# Reading a nanobody interface on a bacterial nucleotidyl transferase domain

The surface this nanobody covers is built around a helix that mixes oily, aromatic and charged side chains, with loops and a short stretch of strand close by. It belongs to a bacterial nucleotidyl transferase domain-containing protein. All structures and binding effects here are computed, so experiments might tell a different story.

Target sequence: MKAIILAAGRGERMRPLTLKTPKPLLSVGNMTLIDHALYQLRIAGITDVVINVHHLGEQIMQHCGDGSAIGMCIQYSIENELLETGGGIYQALPLLGDKPFLVVSADVWTAYPLKQLTQKNVSGAHLVFVDNPDFHPKGDYGLDSKGIVHFDTSIKYTYANIAVLHPDLFRDEKAGVFRLSTVFHRAIKKGVMTGEHYTGVWHNVGTPNDLERLGPAHKYPLGLNGTTFPD

Starting nanobody: ELQLVESGGGLVQAGGSLTVSCAASGDILLLPFMGWSRQAPGKERELVADITFLGTTNYADTVKGRFTISRDNAKNTLYLQMNSLKPEDTAMYYCAAKTSVLEPVFSHWGQGTQVTVSG

The two are predicted to dock like this:
């Protein structure tokens, strides 16, 4: 299975940090956001990766390289204008091929086991959902007991920015600017969208405060604060 | 279970160089962090250097510019090249790893290799 890492955003809520450093290269502890996404894919056994880039994209490409040193093959989809997530994935489709592919956002810091998705056979899409965070209390979509995604349910969940997509979802699209939600809404209407609810560790890293909140939990306590090693 | 085995310690003259190695029993590309710590007699263990999955390195100020952490992913081996050694560098050197990005500390340790720098 191939994957795309979504890394083309401007990171406006991270300003001023993102004026000179692209958001995927900001760190939680000792690891950048893009390093976390690459690590999660590597431990899932995914080695063919596309990264879409736009804002400060040369820095992302210099940082990640071609992936050969980490047993991966990394290709880049360079976006010369903001395409939104739908348009960005569409542009990357020639690199992703004609089989279902994994979508992950560089903005997500999670313990979700991506390996569970590598064997998903989808005709449309399969989405990972989380409980609604404080910044998105209304959620996105509903999920029934059979794992089918619906618009109008009493309980809605938030899309975790982790999905398996079939490239046929984009068959009726054209190159240009469009949101991924346009594609999702069509898939829901056709009944070809499934999902799962994840209740483990998941964070959308959107602001400098999110970096600070997560950063101390991942620092080494080695000698810097008087903490001794376990024996 | 992950096992870490250090080697290459010994006696070296001040100003000399030494490389210590750490053999891992598993694929080190599955480890988010590896590193070296050291403990001198009567002192607390301190971080020397670490390396991320993608190869990003960090060093303690006391060794920066003199020590180089590196790895050979094909051999599942971590290295510490130590140059311009000082008597203060005399310690037991430990290889360490984390098995999850969400853990705040190293979870796996080797038994150590002794480095002694004589003046």
């Amino acid at each position: 299975m191939k994957a795309i890492i979504l890394a083309a955003g401007r990171g406006e809520r991270m300003r001023p940090l993102t004026l000179k450093t692209p958001k995927p290269l900001l760190s939680v502890g000792n690891m950048t956001l893009i390093d976390h996404a690459l690590y999660q894919l590597r431990i899932a056994g995914i080695t063919d990766v596309v990264i879409n880039v736009h804002h400060l994209g040369e820095q992302i490409m210099q940082h990640c390289g071609d992936g050969s040193a980490i047993g991966m093959c990394i290709q880049y989809s360079i976006e010369n204008e903001l395409l939104e997530t739908g348009g960005g994935i569409y542009q990357a489709l020639p690199l992703l091929g004609d089989k279902p592919f994994l979508v992950v956002s560089a903005d997500v810091w999670t313990a979700y086991p991506l390996k569970q998705l590598t064997q998903k056979n989808v005709s449309g899409a399969h989405l990972v959902f989380v409980d609604n965070p404080d910044f998105h209390p209304k959620g996105d979509y509903g999920l029934d007991s059979k794992g089918i995604v619906h618009f109008d349910t009493s309980i809605k969940y938030t899309y975790a920015n982790i999905a398996v997509l079939h490239p046929d979802l984009f068959r009726d699209e054209k190159a240009g600017v469009f949101r991924l939600s346009t594609v999702f809404h069509r898939a829901i209407k056709k009944g070809v969208m499934t999902g799962e609810h994840y209740t483990g560790v998941w964070h959308n890293v959107g602001t400098p405060n999110d970096l600070e909140r997560l950063g101390p939990a991942h620092k080494y306590p080695l000698g810097l604060n008087g903490t001794t090693f376990p024996d | 279970e992950l096992q870490l085995v250090e080697s290459g310690g010994g006696l070296v003259q001040a100003g000399g160089s030494l490389t210590v190695s750490c053999a891992a029993s598993g694929d080190i590309l599955l480890l988010p962090f590896m590193g070296w710590s050291r403990q001198a007699p009567g002192k607390e263990r301190e971080l020397v250097a670490d390396i991320t999955f993608l190869g990003t390195t960090n060093y303690a100020d006391t060794v920066k510019g003199r020590f180089t952490i590196s790895r050979d992913n094909a051999k599942n081996t971590l290295y510490l090249q130590m140059n311009s050694l000082k008597p203060e560098d005399t310690a037991m050197y430990y290889c360490a790893a984390k098995t999850s990005v969400l853990e705040p500390v190293f979870s796996h340790w080797g038994q150590g290799t002794q480095v002694t720098v004589s003046g």

Numbering runs sequentially along each chain, without an antibody scheme. At the start, the binder's CDR1 and CDR2 loops gather around target Y39, R42 and I70, while CDR3 reaches toward target W109. Each variant is made from, and compared with, the template, meaning the best design so far.

## 1. What do L30N and D50Q do together?

Result: The pair comes out ahead in the prediction and becomes the template. In CDR1, binder position 30 gives up its contact with target I43, but its backbone still hydrogen-bonds to target Y39. In CDR2, a marginally involved aspartate becomes a neutral glutamine resting against target F229.

The pose shifts, and binder L47 and N58 also meet F229, replacing binder R45 and W109. Neither substitution can take the credit alone.

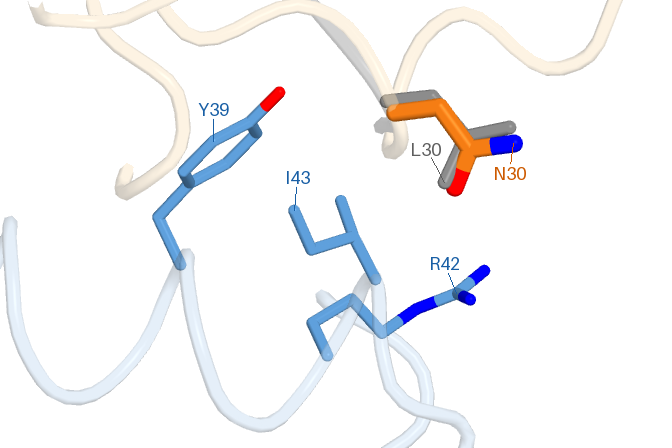
L30N beside target Y39, R42 and I43, with the old side chain in gray, the new one in orange and target residues in blue. Throughout, dashed lines are the polar contacts of just the one model drawn; the description keeps to bonds found in a majority of the models.

## 2. How does L54M fare in CDR2?

Result: L54M is a better predicted binder and is carried forward. Methionine keeps leucine's contacts with target D35, L38 and I70, though not H63. As the nanobody resettles, its Q50 and N58 leave target F229, and N58 hydrogen-bonds to target N30. A flexible, unbranched side chain may allow better seating while still covering the hydrophobic patch.

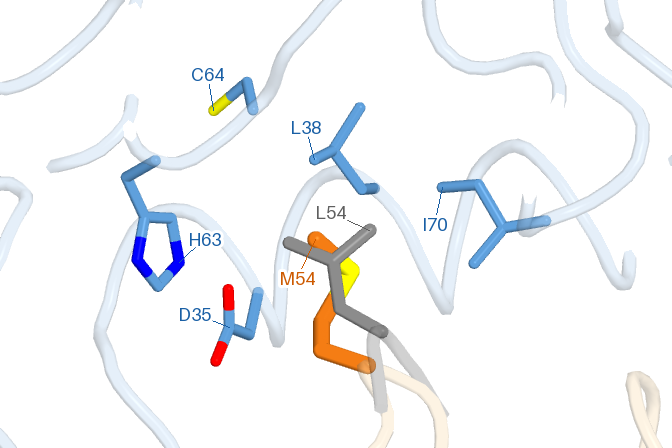
L54M among target D35, L38, H63, C64 and I70.

## 3. What happens with F33V and P104G?

Result: The pair is predicted to be harmless but no help, so the template stays. In CDR1, valine lies against target N30, where phenylalanine meets M31. In CDR3, proline and glycine both only graze the target. Binder Q50 gains a hydrogen bond to the backbone of target L222, and binder V101 reaches target H36, without a net benefit.

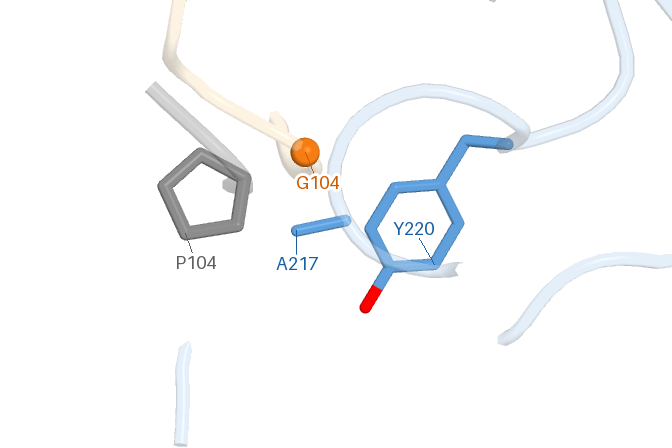
P104G near target A217 and Y220.

## 4. What does L102F change in CDR3?

Result: L102F outperforms the template in silico and is kept. Leucine touches target A111 and V201. Phenylalanine holds on to both and extends to target H36, W109 and T110. The broad ring probably fills space that leucine leaves open, in a site with aromatic neighbors to suit it.

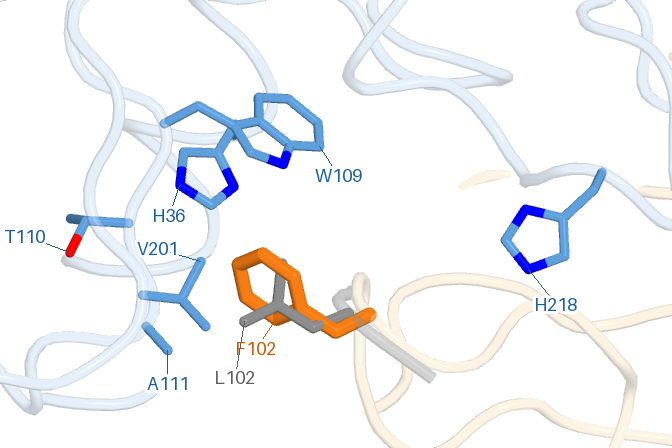
L102F with target H36, W109, T110, A111, V201 and H218.

## 5. Does F106L make a difference?

Result: The prediction is essentially level, and the template keeps F106. This CDR3 phenylalanine only brushes target P230, and leucine finds no lasting contact. The ring seems to contribute little to the interface.

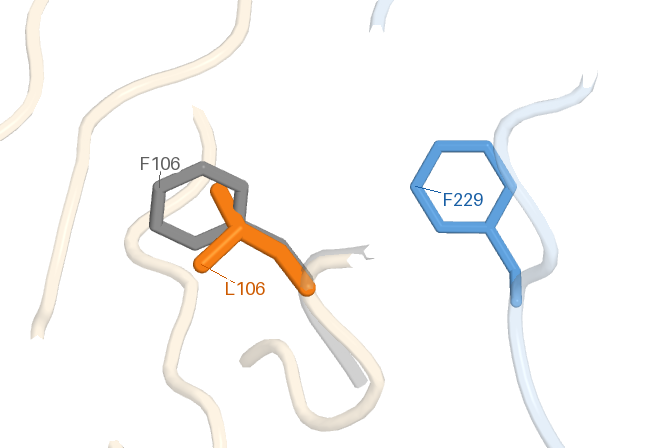
F106L shown with target F229.

## 6. What comes of pairing L29T with F53V?

Result: This variant is a far poorer predicted binder and is set aside. Binder F53 spans target L38, Y39, R42 and I70, whereas valine reaches only Y39. Binder L29 rests on R42 and I70, while threonine offers just a hydrogen bond from its backbone to R42.

The pose moves. Binder N30 gains a hydrogen bond to R42, but binder D27 loses its salt bridge to that arginine, and framework N73 loses its hydrogen bond to the backbone of target A69. Shrinking both hydrophobic side chains likely leaves this patch poorly covered, though their shares cannot be separated.

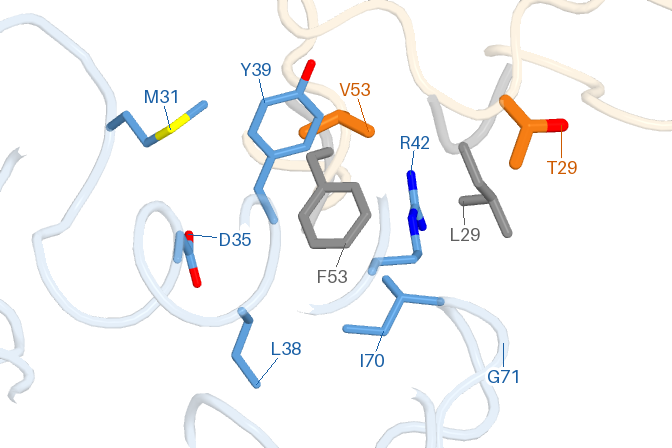
F53V and L29T with target residues including L38, Y39, R42 and I70.

## 7. How do T52N and F106Y compare with the template?

Result: Together they are expected to help, and both join the template. In CDR2, threonine hardly reaches target N30, while the longer asparagine hydrogen-bonds to its backbone. Binder Y106 makes no persistent target contact. The new bond is the more visible explanation, but no variant tests T52N alone.

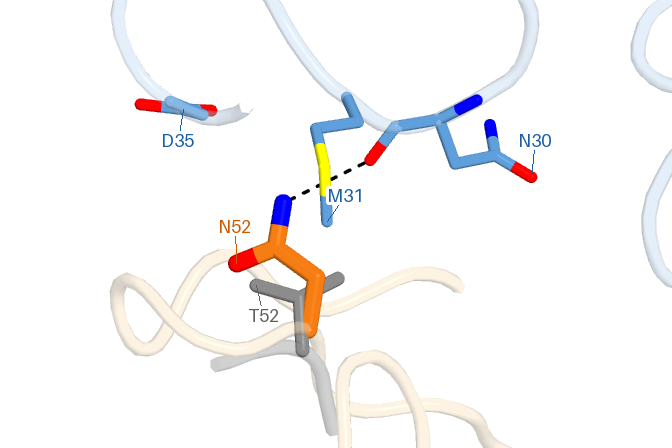
T52N next to target N30, M31 and D35.

## 8. What is the effect of L29Y?

Result: L29Y underperforms in silico and is dropped. Leucine sits against target I70. Tyrosine instead lies along target R42 and forms hydrogen bonds with R42 and the I70 backbone.

In the shifted pose, binder N30 gains target R42 and I43, and binder F53 trades target I70 for M31. The links from binder D27 to target R42 and from binder N73 to target A69 break. The new contacts apparently fail to repay those losses.

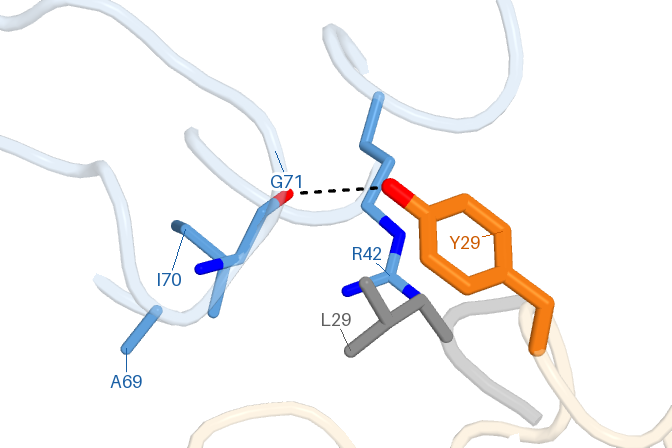
L29Y beside target R42, A69, I70 and G71.

## 9. Where do T99Y and F102Y leave CDR3?

Result: The pair comes out behind in the prediction, leaving the template unchanged. Binder position 99 goes from skimming target Y39 to hydrogen-bonding it through its own backbone. Binder Y102 hydrogen-bonds to target H36 and the backbone of T110 and A111, and exchanges target V201 for H218. Burying a hydroxyl means stripping away its water, which may cost more than these bonds return, but T99Y could also be responsible.

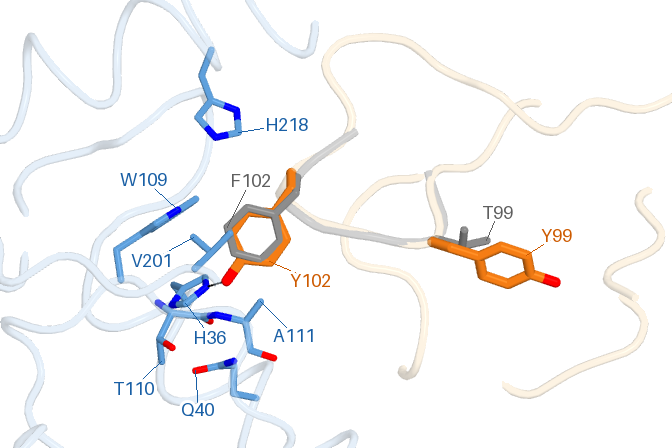
F102Y and T99Y with target residues including H36, W109, T110, A111 and V201.

## 10. How does the interface respond to V101Y?

Result: V101Y is predicted to be harmful, so valine stays. Tyrosine retains the contacts with target M31, Y39 and W109 and adds H36, while binder N52 picks up target M31. These gains do not explain the decline, although the larger ring might strain the fit of CDR3.

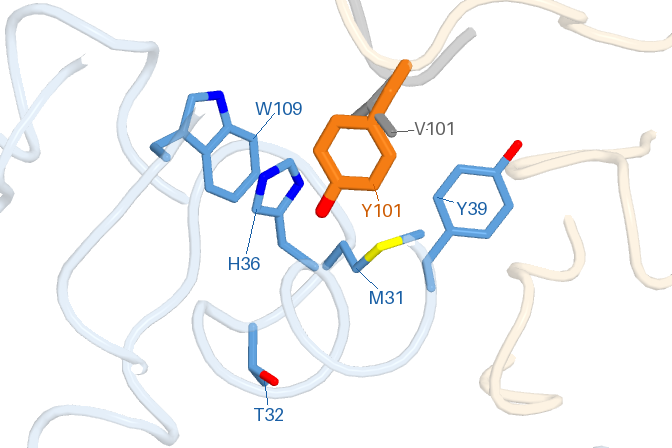
V101Y among target M31, T32, H36, Y39 and W109.

## 11. What does the added hydroxyl of F53Y do?

Result: F53Y is expected to hurt badly and is not kept. The ring still meets target L38, Y39 and I70, loses R42 and gains M31 and D35. Tyrosine also hydrogen-bonds to the target backbone at D35 and Y39. A helix backbone largely satisfies its own hydrogen bonds, so a buried hydroxyl may earn little there while drawing the ring away from R42.

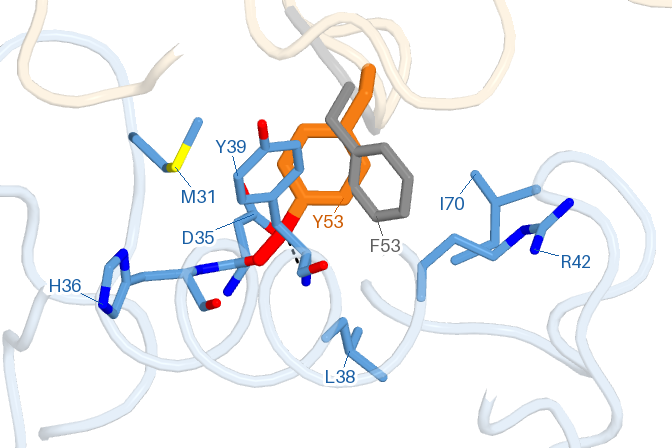
F53Y with target residues including D35, L38, Y39, R42 and I70.

## 12. What if L29Y comes with F33L?

Result: The combination is a poorer predicted binder, and the template stands. Binder Y29 again settles on target R42, the pose shifts, and binder D27 and N73 lose their partners. Binder L33 keeps phenylalanine's contact with target N30 but loses M31. The resemblance to L29Y alone suggests that the tyrosine accounts for much of the decline.

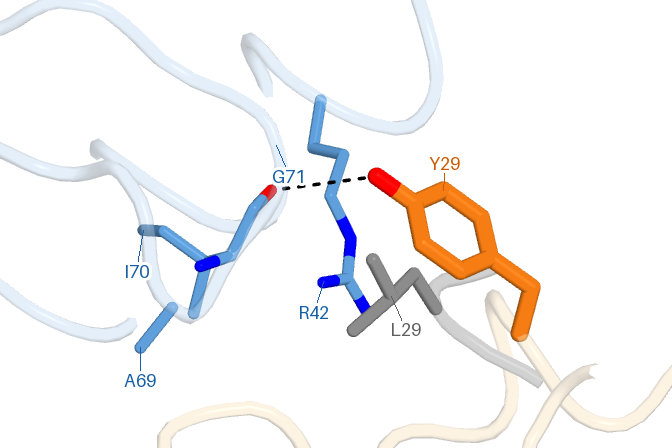
L29Y near target R42, A69, I70 and G71.

## 13. How does CDR2 take F53L and T56P?

Result: This variant falls far behind in the prediction and is discarded. Like valine, leucine at binder position 53 touches only target Y39, giving up L38, R42 and I70. Binder T56 has just a glancing contact with target H63, and proline has no stable one. Losing the ring is the likely cause, though proline could also disturb the loop.

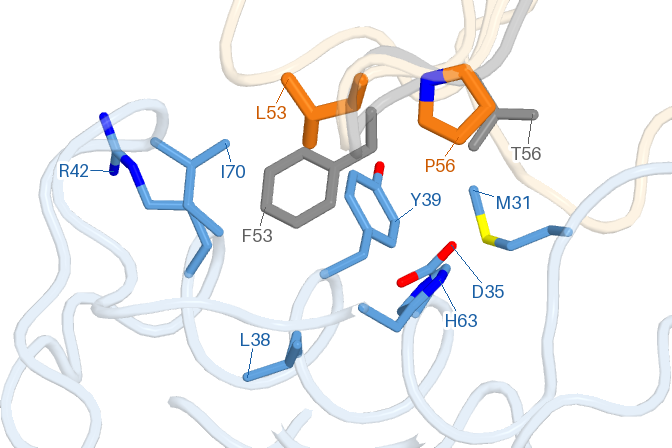
F53L and T56P with target residues including L38, Y39, R42, H63 and I70.

## 14. What does L29Q do in CDR1?

Result: L29Q is expected to hurt, so leucine remains. The polar glutamine leaves target I70 and scarcely meets R42. Binder N30 gains target I43 as the pose shifts, but the binder's D27 salt bridge and N73 hydrogen bond vanish again. Leucine on I70 may hold the nanobody where those bonds can form.

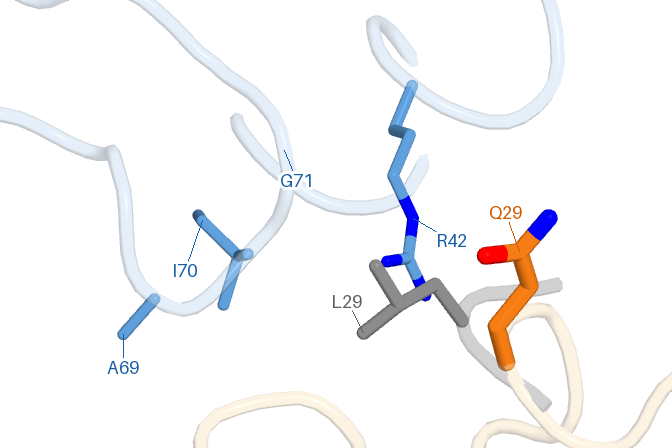
L29Q beside target R42, A69, I70 and G71.

## 15. What follows from L29K and N58I?

Result: The pair underperforms severely in silico and is not carried forward. Lysine gives up target I70 and puts a positive charge near target R42, which is also positive. The pose shifts, with the same losses at binder D27 and N73. Binder position 58 touches target N30 either way. Repulsion plausibly adds to the cost of losing leucine, but N58I may contribute.

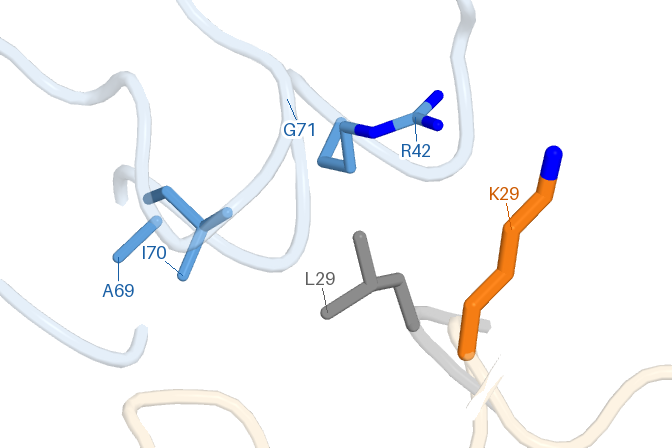
L29K with target R42, A69, I70 and G71.

## 16. Does V105H alter the picture?

Result: V105H is predicted to be neutral, and the template is retained. Neither valine nor histidine holds a contact with the target at this CDR3 position, which fits the lack of change.

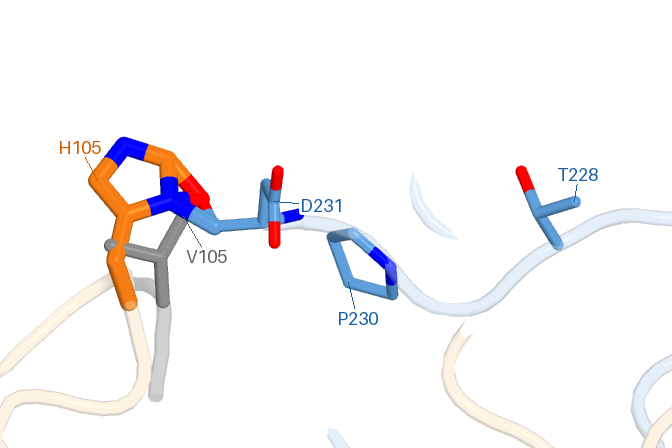
V105H shown with target T228, P230 and D231.

## What this target wants from a binder

The best design overall is variant 7, carrying L30N, D50Q, T52N, L54M, L102F and F106Y. It is a far better predicted binder than the start, with a confidently modelled interface.

Final nanobody: ELQLVESGGGLVQAGGSLTVSCAASGDILNLPFMGWSRQAPGKERELVAQINFMGTTNYADTVKGRFTISRDNAKNTLYLQMNSLKPEDTAMYYCAAKTSVFEPVYSHWGQGTQVTVSG

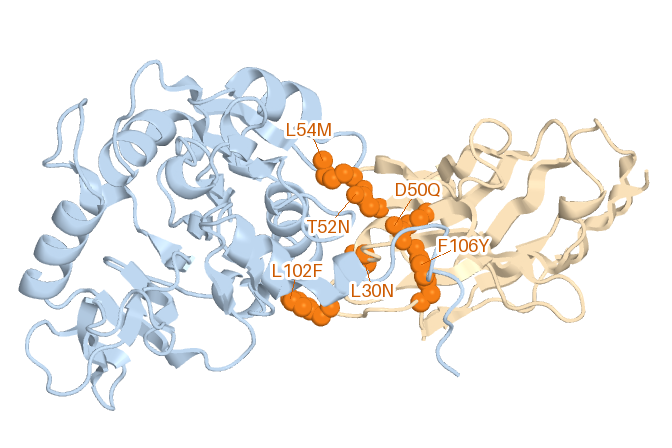
The whole final complex, with the target in pale blue, the binder in pale orange and side chains that differ from the start as orange spheres.

The predictions favor closely fitted hydrophobic side chains around target L38, Y39, R42 and I70: phenylalanine at binder position 53, methionine at 54 and leucine at 29. They also favor the pose that links binder D27 to target R42 and binder N73 to target A69. Near target W109, they prefer a compact valine at binder position 101 and phenylalanine at 102.

Neutral amides appear to suit binder positions 30, 50 and 52, which hydrogen-bond to target Y39 or N30 in the final model, though each arrives with another substitution. Binder positions 104 to 106 tolerate the changes tried.

The predictions argue against replacing binder L29, especially with a positive charge beside target R42, and against shrinking F53, giving it a hydroxyl or putting tyrosine at 101. Extra contacts alone are a poor guide here, since several tyrosine variants gain them and still rank lower.